Nanobody edits against a Chloroflexota cupin domain protein

The target is an (S)-ureidoglycine aminohydrolase cupin domain-containing protein from Chloroflexota.

Target sequence: MSNQDGLIRSIDPHSAVLDSWPITERDILQGTPAASGKVLWQSDNQCLLNGVWSCTPGSFEFDFTWDETIYFINGRVEISDESGHSQIYNGGDYIHITKGTKTVWKVKQKILKVFYIRSDDPVVF

Starting nanobody, numbered sequentially along the chain: QVQLVESGGGLVQAEGSLRLSCLVSGDISNVLGIGWYRQAPGKQREFVARIKSDGSIDYADSVRGRFTISKDNSKKTLYLQMGSLQPEDTAVYYCRLISSGIYWGQGTQVTVSS

Predicted complex (target, then binder):
Amino acid sequence: MSNQDGLIRSIDPHSAVLDSWPITERDILQGTPAASGKVLWQSDNQCLLNGVWSCTPGSFEFDFTWDETIYFINGRVEISDESGHSQIYNGGDYIHITKGTKTVWKVKQKILKVFYIRSDDPVVF
Amino acid sequence: QVQLVESGGGLVQAEGSLRLSCLVSGDISNVLGIGWYRQAPGKQREFVARIKSDGSIDYADSVRGRFTISKDNSKKTLYLQMGSLQPEDTAVYYCRLISSGIYWGQGTQVTVSS
Repeated sequence: MSNQDGLIRSIDPHSAVLDSWPITERDILQGTPAASGKVLWQSDNQCLLNGVWSCTPGSFEFDFTWDETIYFINGRVEISDESGHSQIYNGGDYIHITKGTKTVWKVKQKILKVFYIRSDDPVVF
Repeated sequence: QVQLVESGGGLVQAEGSLRLSCLVSGDISNVLGIGWYRQAPGKQREFVARIKSDGSIDYADSVRGRFTISKDNSKKTLYLQMGSLQPEDTAVYYCRLISSGIYWGQGTQVTVSS
């Protein structure tokens, strides 16, 4: 059980070995974006979690069924939503995406990010 | 700026057919995908069919084999040929384009009576 790892947990996002978290093929719009990630911590009810995520260039749709706070460590991505807003994010940017937001991601340069997810339902990758 | 205008909706009997059109105007460079969505009363908008930039086509399972998406680039028009229509296909049908942003048409009503 992971709760035997002590009270402080850490990951080095730059050197962590990330697991494949493949993007659903139907959601891929262009290219062959390959996503990977690793959970640092997840609550017992699986509704809160944080970790590291990476994605290679390409474009895909993602519907946020949870709230997610993101810090981009490096890379370049354009994220559009259905309100008509579109913005480019780079390393150093810190954002929050609210549950219900339907997005298009256009990864221009490989992304490395850390994230925190708050969900109403258990999250399984 | 991109504009999408749907047409071809209407009232049709079950097992009937209908062809929807979506006229695209404006700057359509770098299109990643264009397709059809639908929204029945009281339900969330759902995916129907899409043509991606590489020409590949996706269909929702509920319409596969009954609906055919196509486009005519010279007329800047996307089509949805709907066959074997059922009352469950009743919805507002929307054209959607992804390019510099996400663009929607105003929708066209399709009503399938028993």

All structures and effects on binding are predicted by computer, not measured.

Round 1. Due to p.Leu32Gln and p.Asp58Ser, the predicted interaction is severely undermined. Beforehand, binder Leu32 in CDR1 rests against target Leu29, Gln30 and Lys106, and binder Asp58 in CDR2 against target Arg26. The variant cannot be placed reliably. Losing hydrophobic packing or a negative charge near arginine could each be responsible.

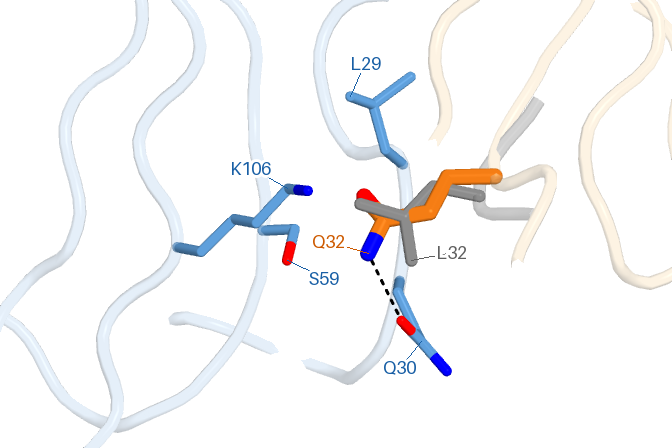
The p.Leu32Gln site, with the old side chain gray, the new one orange, and target Leu29, Gln30, Ser59 and Lys106 blue. In every panel, a dashed line is a polar contact in that particular model; the discussion ignores those that don't recur across predictions.

Round 2. Here p.Lys52Phe and p.Ser100Arg sharply lower predicted binding. Binder Lys52 in CDR2 hydrogen-bonds to the backbone of target Glu25 and Ile28, which a phenylalanine side chain cannot do. Binder Ser100 in CDR3 only grazes target Glu78, Ser80, Ser86 and Lys106. No dependable complex emerges, so blaming the lysine's loss remains an inference.

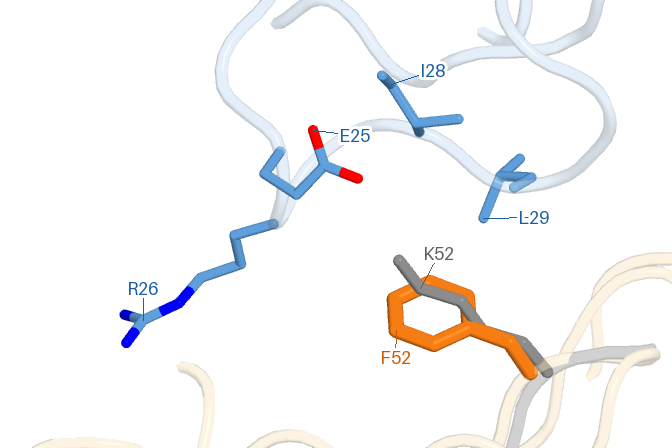
The p.Lys52Phe site with target Glu25, Arg26, Ile28 and Leu29.

Round 3. Against the target, p.Ile98Leu makes for a much worse predicted binder. Binder Ile98 in CDR3 nestles against target Leu29, Glu61 and Val104; with leucine, the binding arrangement becomes uncertain. Since leucine keeps the size and hydrophobicity but moves the branch point, this spot appears to select for shape.

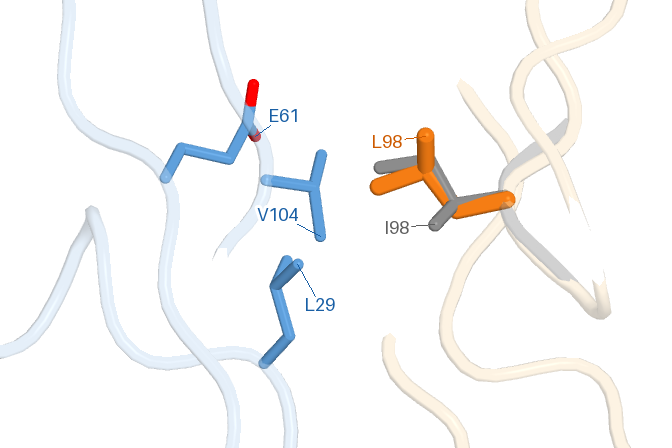
The p.Ile98Leu site with target Leu29, Glu61 and Val104.

Round 4. Due to p.Gly33Ala, the modelled interaction is reinforced. Binder Gly33 in CDR1 has no lasting contact, whereas alanine brushes target Leu29, and binder Arg50 stops packing against that leucine. The added methyl may fill a small gap or stiffen the loop. This becomes the best design so far.

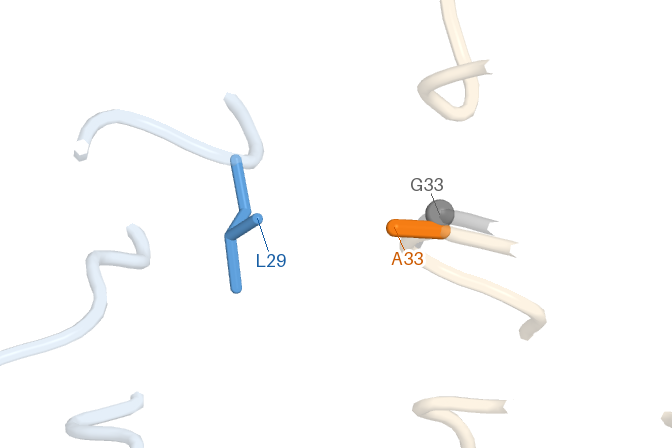
The p.Gly33Ala site with target Leu29.

Round 5. Here p.Arg96Phe, p.Ser100Asn and p.Ile102Pro greatly lower computed binding. In the best design so far, binder Arg96 forms salt bridges with target Glu61 and Glu82, binder Ile102 lies across target Ser80, Asp81, Glu82 and Val104, and binder Ser100 makes only glancing contact. The variant has no trustworthy placement. Lost charge pairing or a proline-distorted CDR3 could explain this.

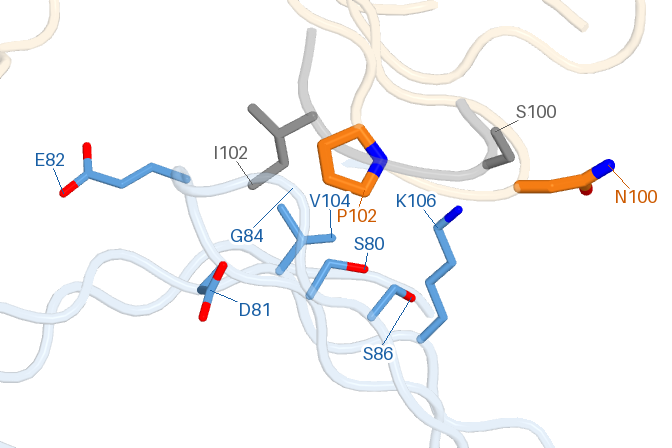
The p.Ile102Pro and p.Ser100Asn sites with target Ser80, Asp81, Glu82, Gly84, Ser86, Val104 and Lys106.

Round 6. Against the target, p.Ser53Asp and p.Gly101Ile make for a worse predicted binder. Binder position 53 in CDR2 goes from skimming target Leu29 and Gln30 to hydrogen-bonding with Gln30. Binder position 101 trades faint contact with target Ser80 and Lys106 for packing against Gly84. Binder Asp58 gains packing with target Arg26 and binder Ser100 a backbone hydrogen bond to target Lys106, while binder Ile102 leaves target Ser80. These contacts, mostly gains, do not explain the decline.

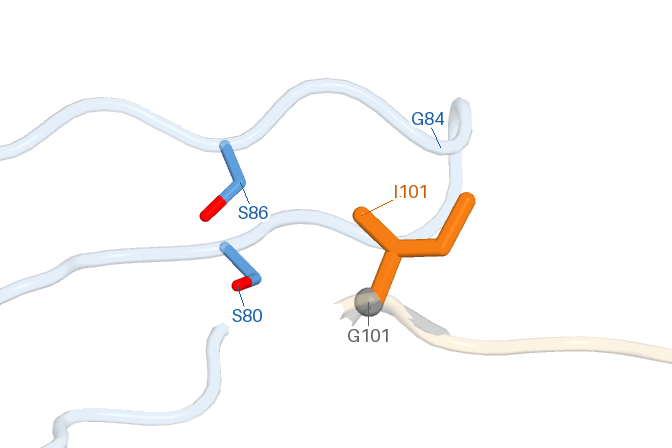
The p.Gly101Ile site with target Ser80, Gly84 and Ser86.

Round 7. Due to p.Tyr59Phe and p.Ile102Thr, the computed interaction is badly undermined. Binder Tyr59's backbone hydrogen bond to target Arg26 fades to a light touch, and the smaller, polar Thr102 keeps none of isoleucine's packing. Elsewhere, binder Leu32 loses target Leu29, binder Arg50 its bond to target Arg26, and binder Arg96 its bridge to target Glu82. New contacts, including a hydrogen bond from binder Tyr37 to target Glu61, apparently fail to compensate.

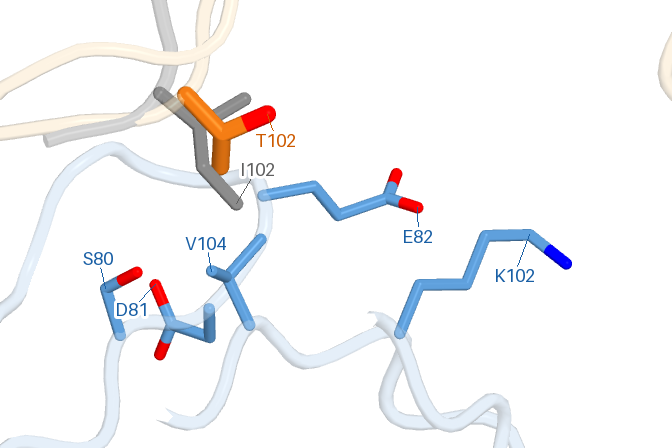
The p.Ile102Thr site with target Ser80, Asp81, Glu82, Lys102 and Val104.

Round 8. Here p.Leu32Thr, p.Lys52Glu and p.Ser53Gln steeply lower predicted binding, and the new contacts cannot be read reliably. Threonine offers target Leu29 less hydrophobic surface, and glutamate cannot donate lysine's hydrogen bonds to the target backbone. Either may matter more than replacing binder Ser53, which only skims target Leu29 and Gln30.

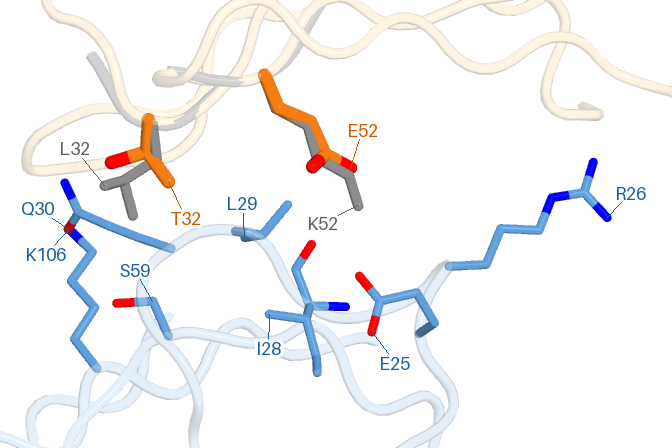
The p.Leu32Thr and p.Lys52Glu sites, overlaid on the earlier design's pose, with target Glu25, Arg26, Ile28, Leu29, Gln30 and Lys106.

Round 9. Against the target, p.Arg50Ile and p.Ser99Gly make for a better predicted binder. Binder Arg50 in CDR2 hydrogen-bonds to target Arg26's backbone and pairs with target Glu61; isoleucine merely brushes Glu61. Binder Gly99 retains serine's backbone hydrogen bond to target Lys106. Binder Ile102 slips off target Ser80, but binder Asp58 gains a salt bridge with target Arg26, perhaps because a competing positive charge is gone. Both edits carry forward, their separate effects unknown.

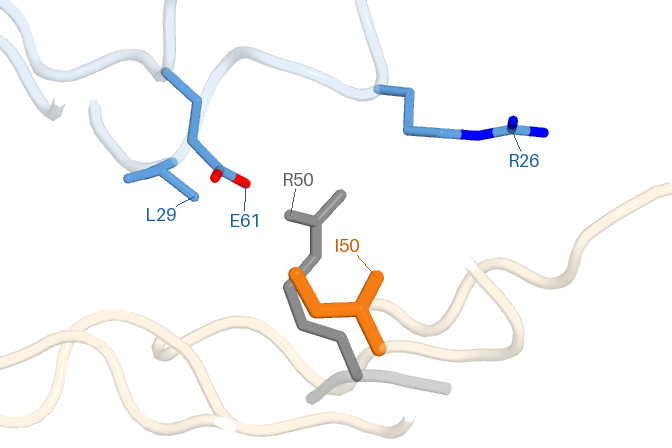
The p.Arg50Ile site with target Arg26, Leu29 and Glu61.

Round 10. Due to p.Ile34Val, p.Ser100Asp and p.Gly101Leu, the predicted interaction is reinforced. Binder position 34 has no persistent target contact either way, and Asp100 grazes target Glu78, Ser80, Ser86 and Lys106 as serine does. Binder position 101 shifts its light contact from target Ser80 to Gly84, His85 and Ser86. Aspartate may suit the nearby lysine, but such faint contacts explain little. All three edits join the best design so far.

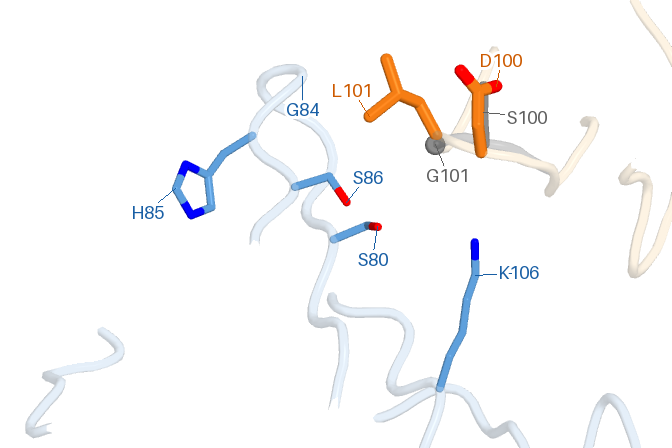
The p.Ser100Asp and p.Gly101Leu sites with target Ser80, Gly84, His85, Ser86 and Lys106.

Round 11. Here p.Ile102Asn markedly lowers modelled binding. The binder exchanges packing against target Asp81, Glu82 and Val104 for a hydrogen bond to Asp81's backbone. Binder Ile98 also loses target Glu61, and binder Trp104 its hydrogen bond to target Glu82. This lone edit suggests that hydrophobic coverage here is worth more than a polar bond.

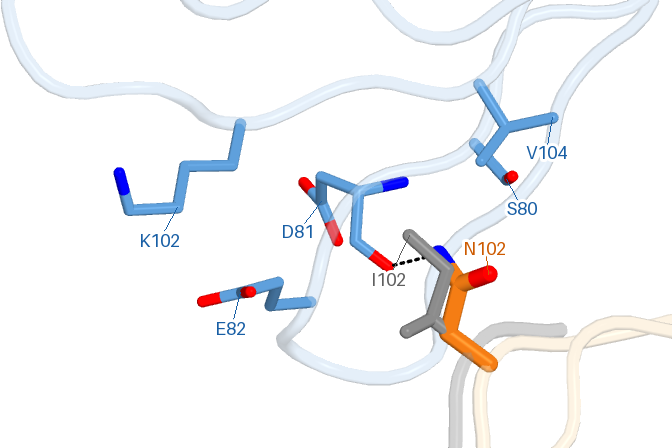
The p.Ile102Asn site with target Ser80, Asp81, Glu82, Lys102 and Val104.

Round 12. Against the target, p.Leu32Gly and p.Ile98Ala make for a far worse predicted binder, with no settled docking. Binder Leu32 and Ile98 both press against target Leu29, so trimming them together probably strips away much of the interface's hydrophobic centre.

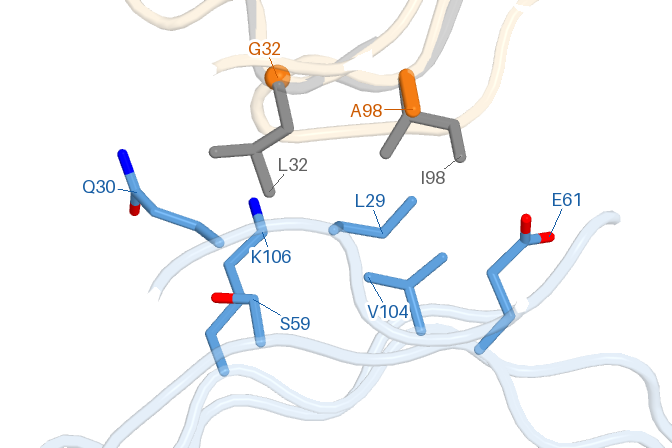
The p.Leu32Gly and p.Ile98Ala sites, overlaid on the earlier design's pose, with target Leu29, Gln30, Ser59, Glu61, Val104 and Lys106.

Round 13. Due to p.Ile98Ser, the modelled interaction is heavily undermined, and its geometry is uncertain. Small, polar serine presumably cannot fill the space that binder Ile98 occupies among target Leu29, Glu61 and Val104, consistent with the shape requirement suggested by leucine.

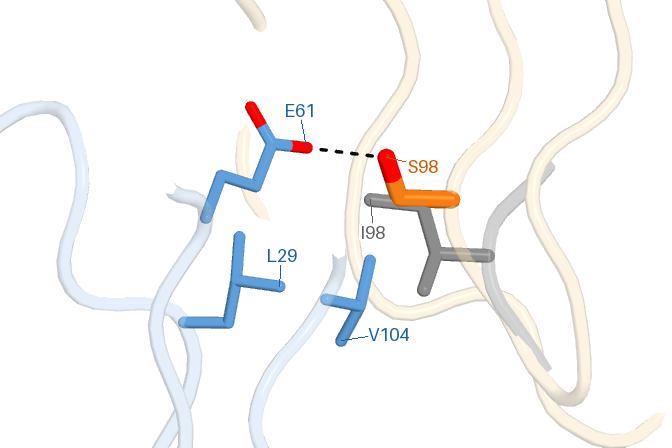
The p.Ile98Ser site with target Leu29, Glu61 and Val104.

Round 14. Here p.Ile50Thr and p.Ile98Pro drastically lower expected binding, leaving no credible complex. Binder Ile50 only lightly meets target Leu29 and Glu61, whereas binder Ile98 fits closely against them and target Val104. Proline, which changes both side-chain shape and backbone freedom, is the likelier cause, though it is not tested alone.

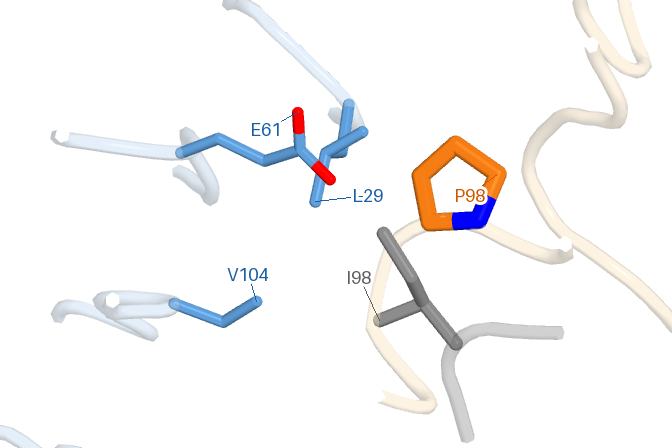
The p.Ile98Pro site with target Leu29, Glu61 and Val104.

Round 15. Against the target, p.Leu32Phe and p.Ala33Asn make for a much poorer predicted binder whose position is unresolved. Binder Leu32 leans on target Leu29, Gln30 and Lys106, and binder Ala33 just reaches that same leucine. Both replacements are bulkier and may crowd this target loop.

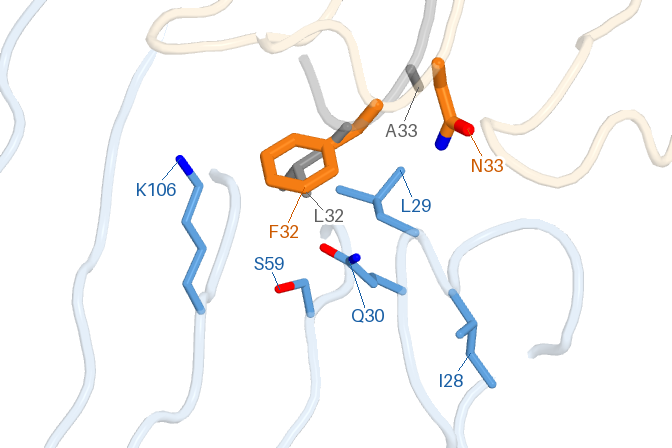
The p.Leu32Phe and p.Ala33Asn sites with target Ile28, Leu29, Gln30, Ser59 and Lys106.

Round 16. With p.Tyr59Asp, the predicted interaction is essentially undisturbed. Binder position 59 in CDR2 hydrogen-bonds to target Arg26 through its backbone before and after, which probably explains why the side chain matters little. The best design so far keeps tyrosine.

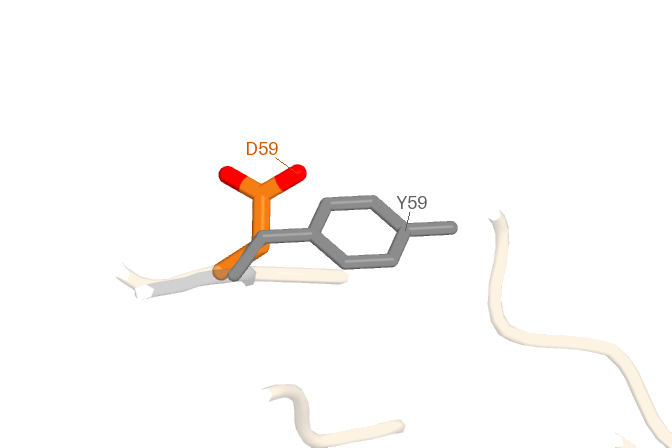
The p.Tyr59Asp site, with no target residue near enough to draw.

Round 17. Here p.Arg96Tyr and p.Leu101Gln strongly lower computed binding. Binder Arg96's salt bridge with target Glu61 gives way to marginal contact, while binder Gln101 settles against target Gly84, which leucine only grazes. Binder Tyr37 gains packing with target Lys102 and binder Arg45 a salt bridge with target Glu82, but binder Leu32 loses target Leu29 and binder Trp104 its hydrogen bond to target Glu82. Losing the Glu61 pairing is a plausible cause, though not isolated.

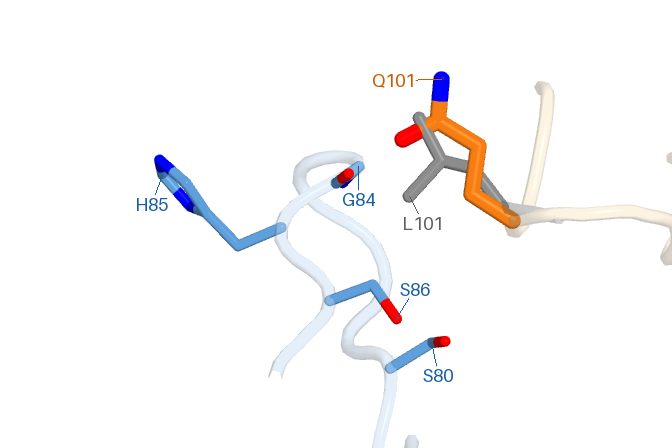
The p.Leu101Gln site with target Ser80, Gly84, His85 and Ser86.

The best design overall comes from round 10 and carries p.Gly33Ala, p.Ile34Val, p.Arg50Ile, p.Ser99Gly, p.Ser100Asp and p.Gly101Leu. It is predicted to bind far better than the start, with a confidently modelled interface.

Final sequence: QVQLVESGGGLVQAEGSLRLSCLVSGDISNVLAVGWYRQAPGKQREFVAIIKSDGSIDYADSVRGRFTISKDNSKKTLYLQMGSLQPEDTAVYYCRLIGDLIYWGQGTQVTVSS

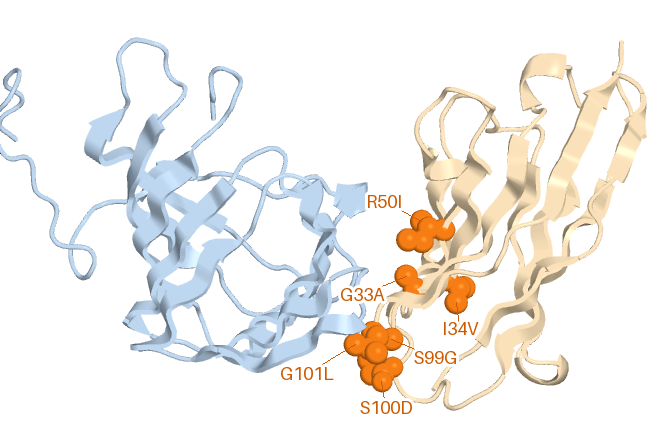
The whole final complex, with the target pale blue, the binder pale orange, and side chains that differ from the start as orange spheres.

For this target, the predictions favor a closely fitted aliphatic centre: binder Leu32 and Ile98 around target Leu29, and binder Ile98 and Ile102 against target Val104. Single edits support isoleucine at 98 and 102 and alanine over glycine at 33; the case for Leu32 rests on combined edits.

Around that centre, the favored design pairs binder Lys52 with the backbone of target Glu25, Arg26 and Ile28, binder Asp58 with target Arg26, and binder Arg96 with target Glu61. Binder framework residues Phe47 and Trp104 lie against target Arg26 and Glu82, respectively. Binder positions 59 and 99 bond through their backbones and can accept other side chains, while Ile50, Asp100 and Leu101 are favored only as parts of their tested combinations.

The predictions argue against reshaping or shrinking the central side chains, making them polar, or putting proline at 98 or 102. They also disfavor every combination tried that removes the existing charge at binder 52, 58 or 96. Extra contacts at the rim do not by themselves promise stronger predicted binding.